An aspartate in a loop is the most distinctive residue of this site on ADP-ribosyl-(dinitrogen reductase) hydrolase from Pseudomonadota. It sits beside a partly polar helix, beyond which lie a hydrophobic patch and the target's N-terminal strand. The binder is a nanobody. Nothing here is measured: every structure and every effect is predicted.

Target: MALVISTKIMAKLKDKHCVTKTEVLQCFSNINGEFLIDSREEHQTDPPSQWFIAETDQGRKLKVVFVFKDGDFFLKTAYPANSTEISIYKNKAQ

Starting nanobody: EVQLVESGGGVVQPGGSLRLSCAASGFTLSSYKVYWYRQAAGIERELIASISAGGRIIYVDSVKGRFTISRDNSENTMYLQMNSLRAEDTGLYYCAAHDRNARTGETTAYWGQGTLVTVSS

Folding the sequences together gives this model.
């Protein structure tokens, strides 16, 4: 499996969120829980968006949102998780 | 004494193959997350492949289908098989072993010295 990040998404990560591709890859390696499906009805996709929260190797907690397609992870966004998102993930996926 | 040592770098033509090794001593490599990084001249070091302690393997898309990470636990060694090499794959290749204690936040990381890969006609 590969992590696929489009040029548009890579620019958003850098400019808006200050998140690197290395940090996102680390989060996929560090996940301690399941992927959750984004169930918001207005934003349902096929395949659906999924998300998780994990730490980078430096301890930075990121929310990572992706679509799983054809055996690969297609990144939609990643950014520092807030306390509410961390609590939801802990309760539902860990 | 704790060490990580890369080997297997060299000069190859475009389309060629190399197999890099990452040999650990002084600790059990399979208990750690292991990364392969590369660094081309004038560019920041890039994480290109990872294997978690639980065996999950993830690549960057630029090396997908061309590079394969594997592990030999009896030799305490990790490998990176590189096929269909391109000029842009030229650089210094490092392995790193990383662990973070979630209870204390303490991080342990070991780095190799790097092995040079040159893809040139």

Numbering is sequential along each chain, with no antibody scheme. That aspartate is the target's Asp57, and the nanobody approaches it with CDR1 and CDR3, while CDR2 and nearby framework residues cover the hydrophobic patch and the strand. Each mutant is built on the reference, meaning the best design so far, and compared with it.

T107I puts a larger, nonpolar side chain on a CDR3 position where threonine only grazes the target's Asp57. Mutant vs. the reference: the predicted advantage goes to the reference. The mutant has no reliable modelled pose, and such a faint original contact does little to explain the loss.

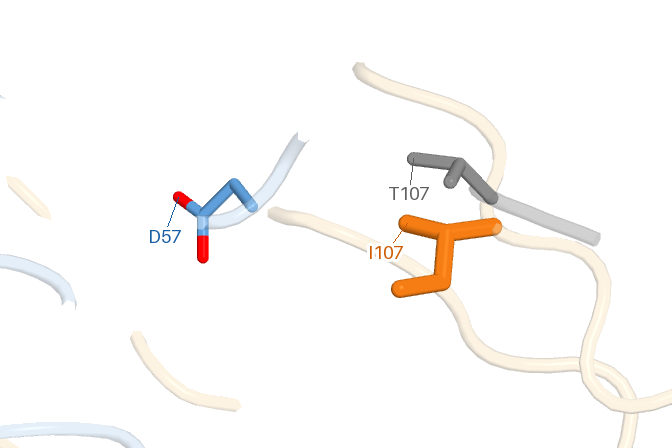
T107I overlaid on the reference pose near target Asp57, with the old side chain gray, the new one orange and the target residue blue. Only one of the repeated predictions is pictured each time, with dashes for its possible hydrogen bonds; the text goes by what most predictions agree on, which may be fewer bonds.

K33R keeps the charge of CDR1's Lys33, which hydrogen bonds to the target's Asn30 and forms a salt bridge with its Asp57. Try it, and binding drops, per the model. No convincing complex emerges. Positive charge is evidently not enough here, and the bulkier guanidinium group may fit poorly against the helix.

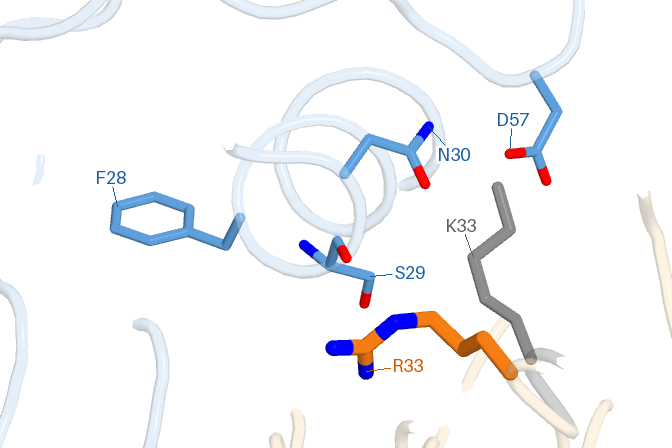
K33R on the reference pose, with target Phe28, Ser29, Asn30 and Asp57.

R56H changes a CDR2 arginine that brushes the target's Phe28 and Ile31. Following this mutation, predicted binding is reduced. The model cannot place the mutant with confidence, so I can only guess that a rigid, polar ring sits awkwardly beside these hydrophobic residues.

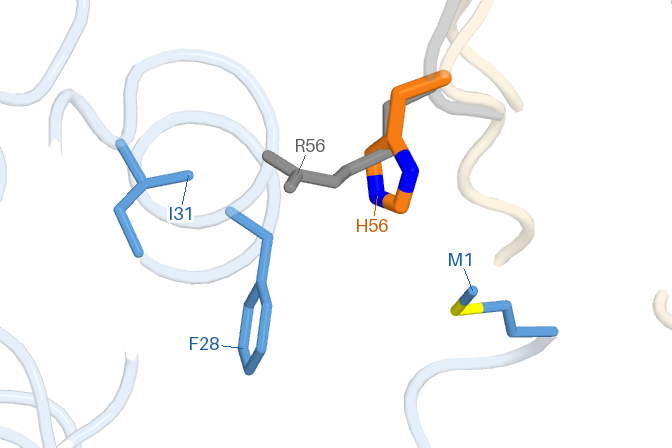
R56H on the reference pose, near target Met1, Phe28 and Ile31.

H98R puts a positive charge where CDR3's His98 rests against the target's Asp57. Set against the reference, the mutant comes second in computed binding. Its pose is uncertain. Arginine beside aspartate looks attractive on paper, but the compact imidazole probably suits the available space better.

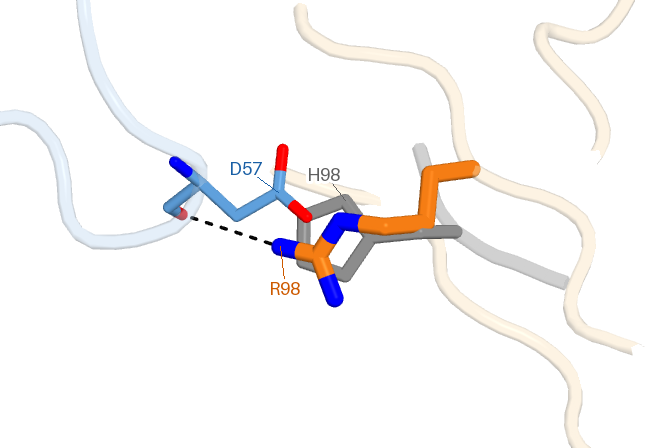
H98R beside target Asp57.

Y35F removes the hydroxyl from CDR1's Tyr35, which touches the target's Asp57 and hydrogen bonds to it. With phenylalanine there, modelled binding falls. There is no dependable structure to inspect, but the lost hydrogen bond is the likeliest cause, since the ring is retained.

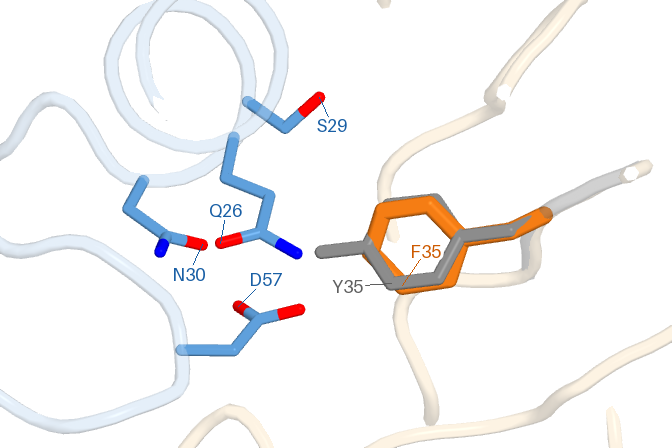
Y35F on the reference pose, with target Gln26, Ser29, Asn30 and Asp57.

S52K lengthens and charges a CDR2 serine that lightly touches the target's Ser29. After the swap, binding is predicted to weaken. The mutant finds no clear docking position, plausibly because lysine needs more room than the target helix leaves.

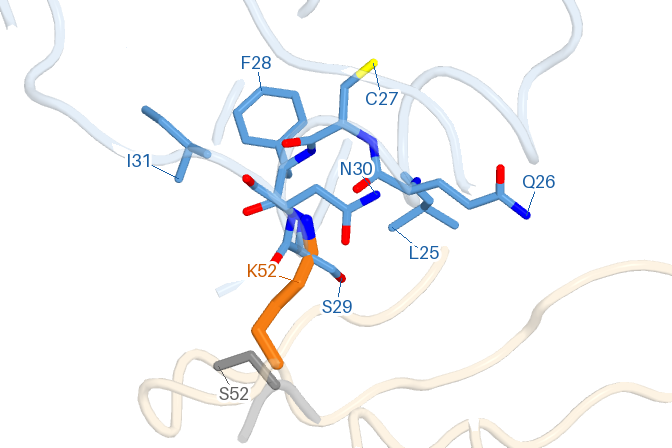
S52K on the reference pose, facing the target stretch from Leu25 to Ile31.

Y59L alters CDR2's Tyr59, whose backbone hydrogen bonds to the backbone of the target's Met1 and Leu3. Between mutant and reference, predicted binding favors the reference. The new complex is poorly defined. Leucine has the same backbone groups, so those bonds alone don't explain the result; perhaps the aromatic ring helps hold the strand in position.

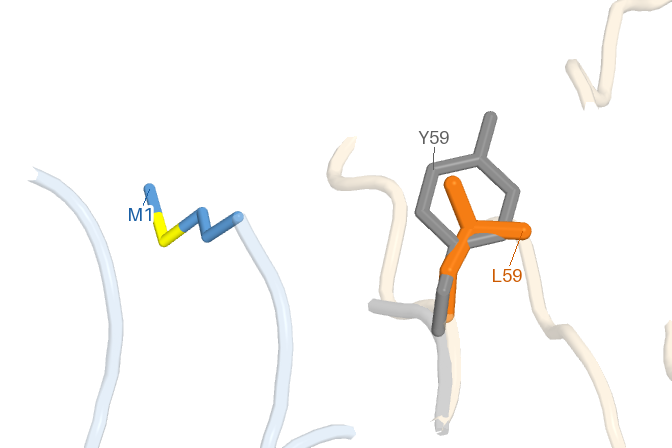
Y59L on the reference pose, next to target Met1.

R56N puts a small, neutral amide in place of the arginine that skims the target's Phe28 and Ile31. Try this one, and binding holds about steady in the model, so the reference stays. The binder's Asn56 makes no lasting target contact, which suggests that the arginine contributes little either.

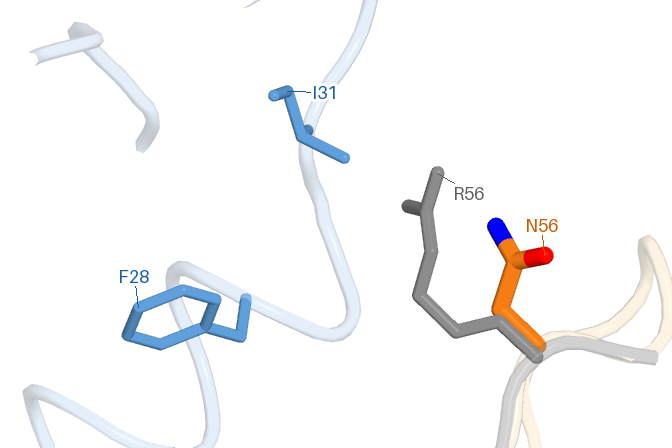
R56N near target Phe28 and Ile31.

R100F replaces CDR3's Arg100, which forms a salt bridge with the target's Glu55 and lies against its Gly59. Following the change, computed binding is weaker, and no trustworthy pose results. Phenylalanine offers a flat surface but cannot pair with a carboxylate, a likely reason for the loss.

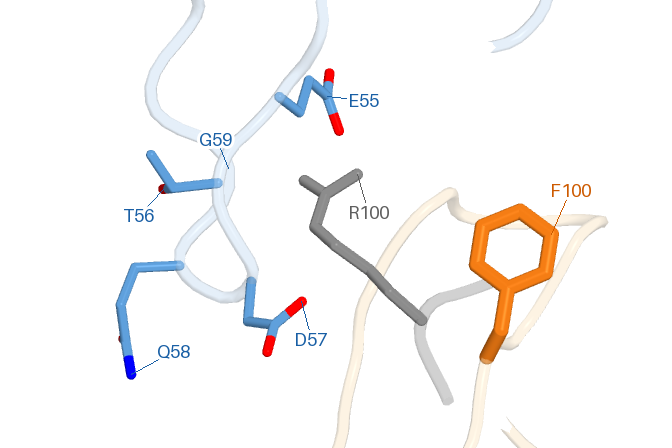
R100F on the reference pose, alongside the target segment from Glu55 to Gly59.

I58A trims the CDR2 isoleucine nestled among the target's Leu25, Phe28 and Phe73. Compared on predicted binding, the reference wins. The mutant's placement is unresolved, but a lone methyl group would presumably leave much of this hydrophobic patch uncovered.

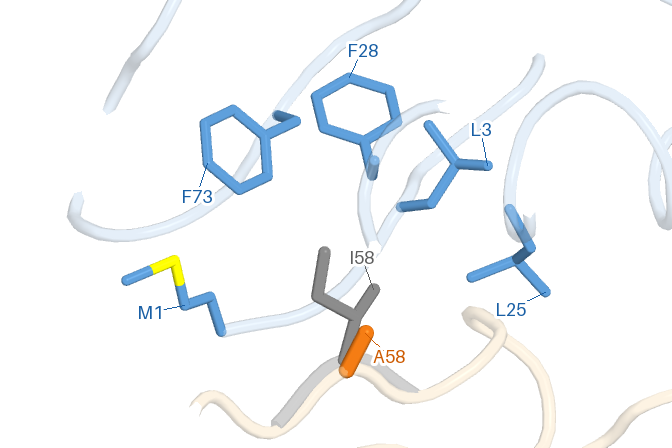
I58A on the reference pose, among target Met1, Leu3, Leu25, Phe28 and Phe73.

R100L substitutes an aliphatic side chain for the arginine that meets the target's Glu55 and Gly59. With leucine in place, binding declines, according to the model. Again there is no firm pose. Both aromatic and aliphatic replacements fall short, which points toward the missing charge.

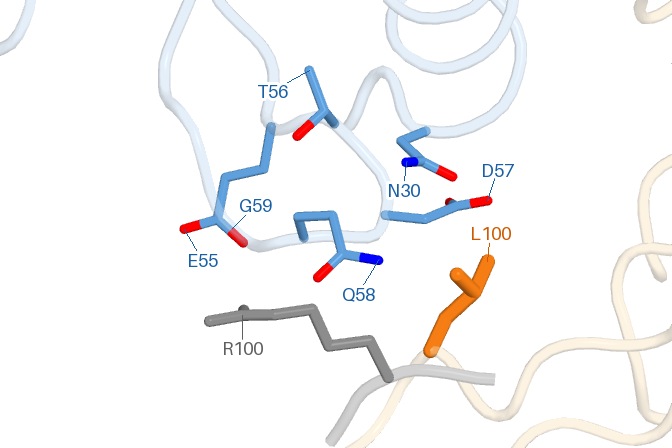
R100L on the reference pose, with target Asn30, Glu55, Asp57 and Gly59.

R56L brings leucine to CDR2, where arginine makes only glancing contact with the target's Phe28 and Ile31. Following this mutation, predicted binding is enhanced, and the mutant becomes the reference. The binder's Leu56 now packs against the target's Met1. A medium-sized nonpolar side chain seems to extend the hydrophobic contact in a way that arginine, histidine and asparagine do not.

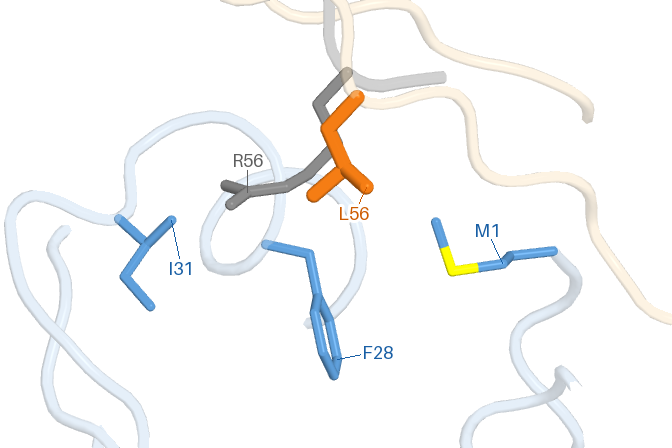
R56L with target Met1, Phe28 and Ile31.

R100Y, made with Leu56 in place, removes an arginine that here pairs with the target's Glu55 and touches its Asp57 and Gly59. Mutant vs. the reference: a large predicted advantage to the reference. The model settles on no credible complex. Tyrosine can donate a hydrogen bond, but that apparently cannot replace a positive charge next to this acidic stretch.

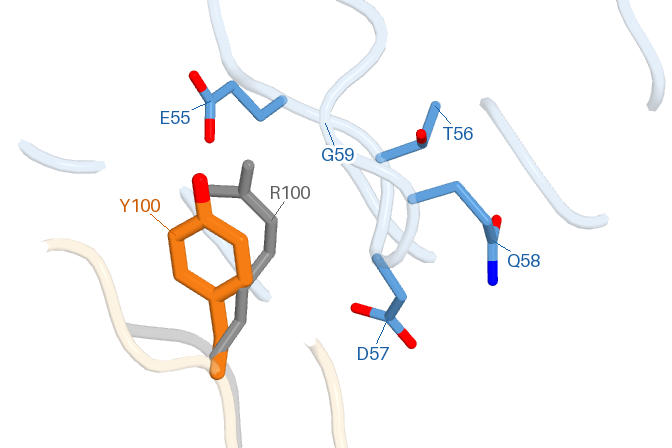
R100Y on the reference pose, beside target residues Glu55 through Gly59.

K33N shortens and neutralizes the CDR1 lysine, which contacts the target's Ser29, hydrogen bonds to its Asn30 and pairs with its Asp57. Try it, and binding rises, per the model, making K33N/R56L the reference.

The binder's Asn33 still bonds to target Asn30 and adds a hydrogen bond to the backbone of target Ser29. The salt bridge goes, as do the binder's Tyr35 contacts with target Asp57 and its Ser50 hydrogen bond to target Ser29. In exchange, Tyr35 leans on target Ser29, and the binder's Leu56 reaches target Phe28 and Phe73. A short amide may let the nanobody sit more snugly on the helix, which would also fit the result with arginine.

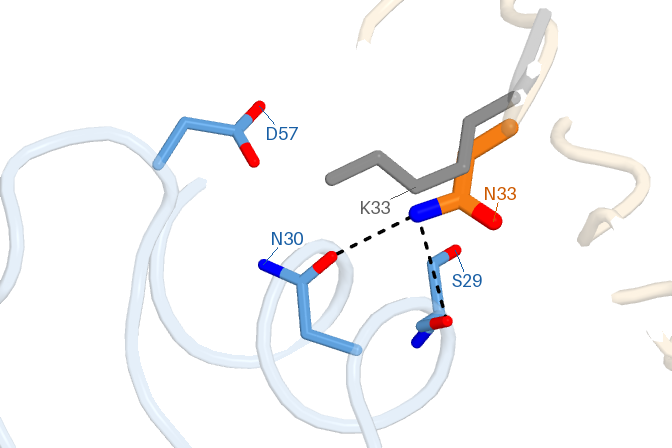
K33N with target Ser29, Asn30 and Asp57.

Y59F takes the hydroxyl off the tyrosine whose backbone pairs with the target's Met1 and Leu3. After this mutation, expected binding is essentially unaltered, and the reference keeps tyrosine. The backbone bonds persist, while the binder's Tyr35 and Ile58 pick up contacts with target Gln26 and Ala2, respectively. Taken with Y59L, this suggests that the ring matters and the hydroxyl is dispensable.

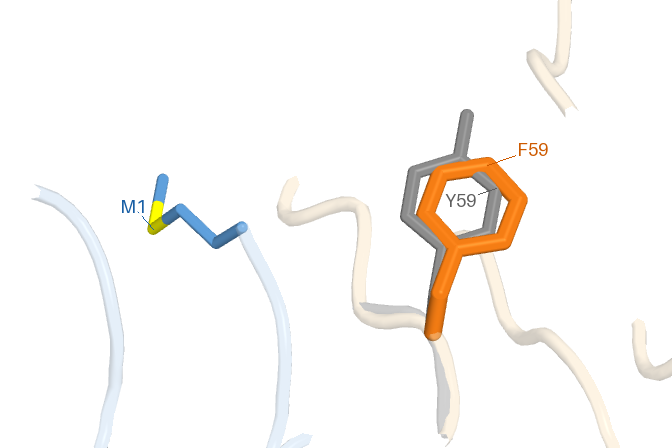
Y59F next to target Met1.

L56W enlarges the leucine lying against the target's Met1, Phe28 and Phe73. Head to head, the reference has the better computed binding. The binder's Trp56 keeps target Met1 and Phe73 but trades Phe28 for Phe35, and its neighbor Ile58 loses touch with target Leu3. Hydrogen bonds do appear from the binder's Tyr35 to target Asp57 and from its Tyr37 to target Gln26. My reading is that the bulky indole disturbs the hydrophobic packing by more than those bonds repay.

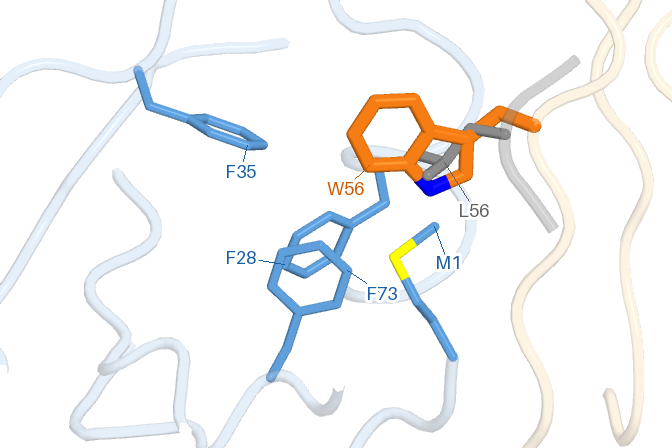
L56W among target Met1, Phe28, Phe35 and Phe73.

Y35P puts proline in place of the CDR1 tyrosine that now rests on the target's Ser29. With this mutation, modelled binding drops sharply, and the bound position is left uncertain. Proline removes both the aromatic side chain and a backbone NH, so it may distort the nanobody's own strand as well as losing the contact.

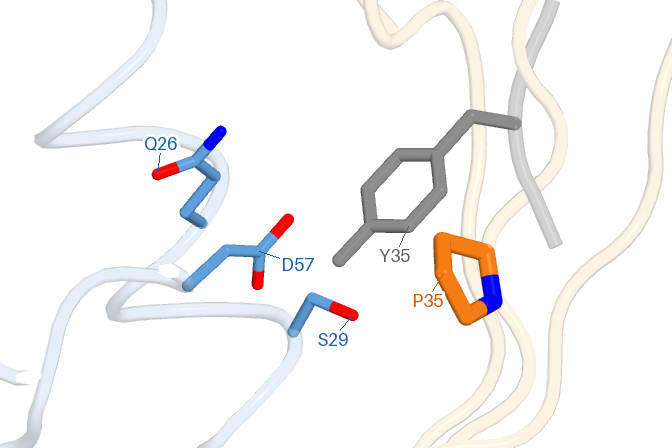
Y35P with target Gln26, Ser29 and Asp57.

A53R adds a long, charged side chain at a CDR2 alanine that has no persistent contact with the target. Following the mutation, predicted binding is greatly enhanced, and this mutant takes over as the reference.

The binder's Arg53 has no persistent target contact either. Elsewhere, its Tyr35 regains packing and a hydrogen bond with target Asp57, and its Tyr37 bonds to target Gln26. The binder's Leu56, Ile58 and Arg100 lose contact with target Phe73, Leu3 and Asp57, respectively. These shifts don't really explain the gain, since the same hydrogen bonds appear with L56W. An effect on loop shape or longer-range electrostatics is possible.

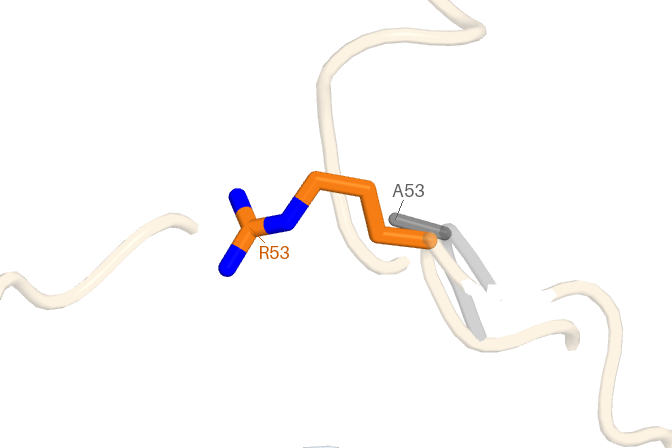
A53R, with no target residue close enough to be drawn.

The best design overall is K33N/A53R/R56L, with a confidently modelled interface and far better predicted binding than the starting nanobody.

Final nanobody: EVQLVESGGGVVQPGGSLRLSCAASGFTLSSYNVYWYRQAAGIERELIASISRGGLIIYVDSVKGRFTISRDNSENTMYLQMNSLRAEDTGLYYCAAHDRNARTGETTAYWGQGTLVTVSS

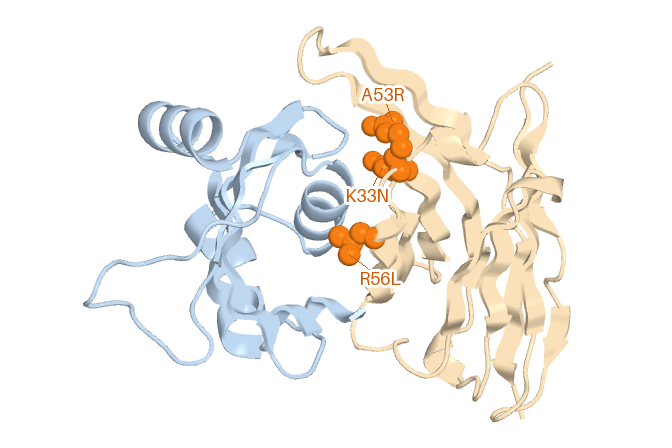
The whole final complex, with the target pale blue, the binder pale orange and the side chains changed by K33N/A53R/R56L as orange spheres.

So what does this target want? On the hydrophobic side, the predictions favor medium-sized aliphatic residues: binder Ile58 over target Leu25, Phe28 and Phe73, and binder Leu56 against target Met1 and Phe28. Next to them, binder position 59 pairs with the target's N-terminal strand through its backbone and does best with an aromatic ring, either tyrosine or phenylalanine. The framework adds Leu47 against target Thr22 and Leu25, and a salt bridge from Lys64 to target Asp72, though no mutant tests these.

On the polar side, the predictions favor a short amide at binder position 33 to hydrogen bond with target Ser29 and Asn30, and a small residue at binder position 52. Target Asp57 is best served by the binder's Tyr35 and His98, both of which hydrogen bond to it in the final model, and target Glu55 by the binder's Arg100. Arginine at binder position 53 is strongly favored too, for reasons the contacts leave open.

The binder changes to avoid, going by the models, are long cationic side chains at 33, 52 and 98, loss of the charge at 100, alanine at 58, leucine at 59, histidine or tryptophan at 56, phenylalanine or proline at 35, and isoleucine at 107. Around the target's Asp57, size and hydrogen-bond geometry appear to count for more than simply supplying an opposite charge.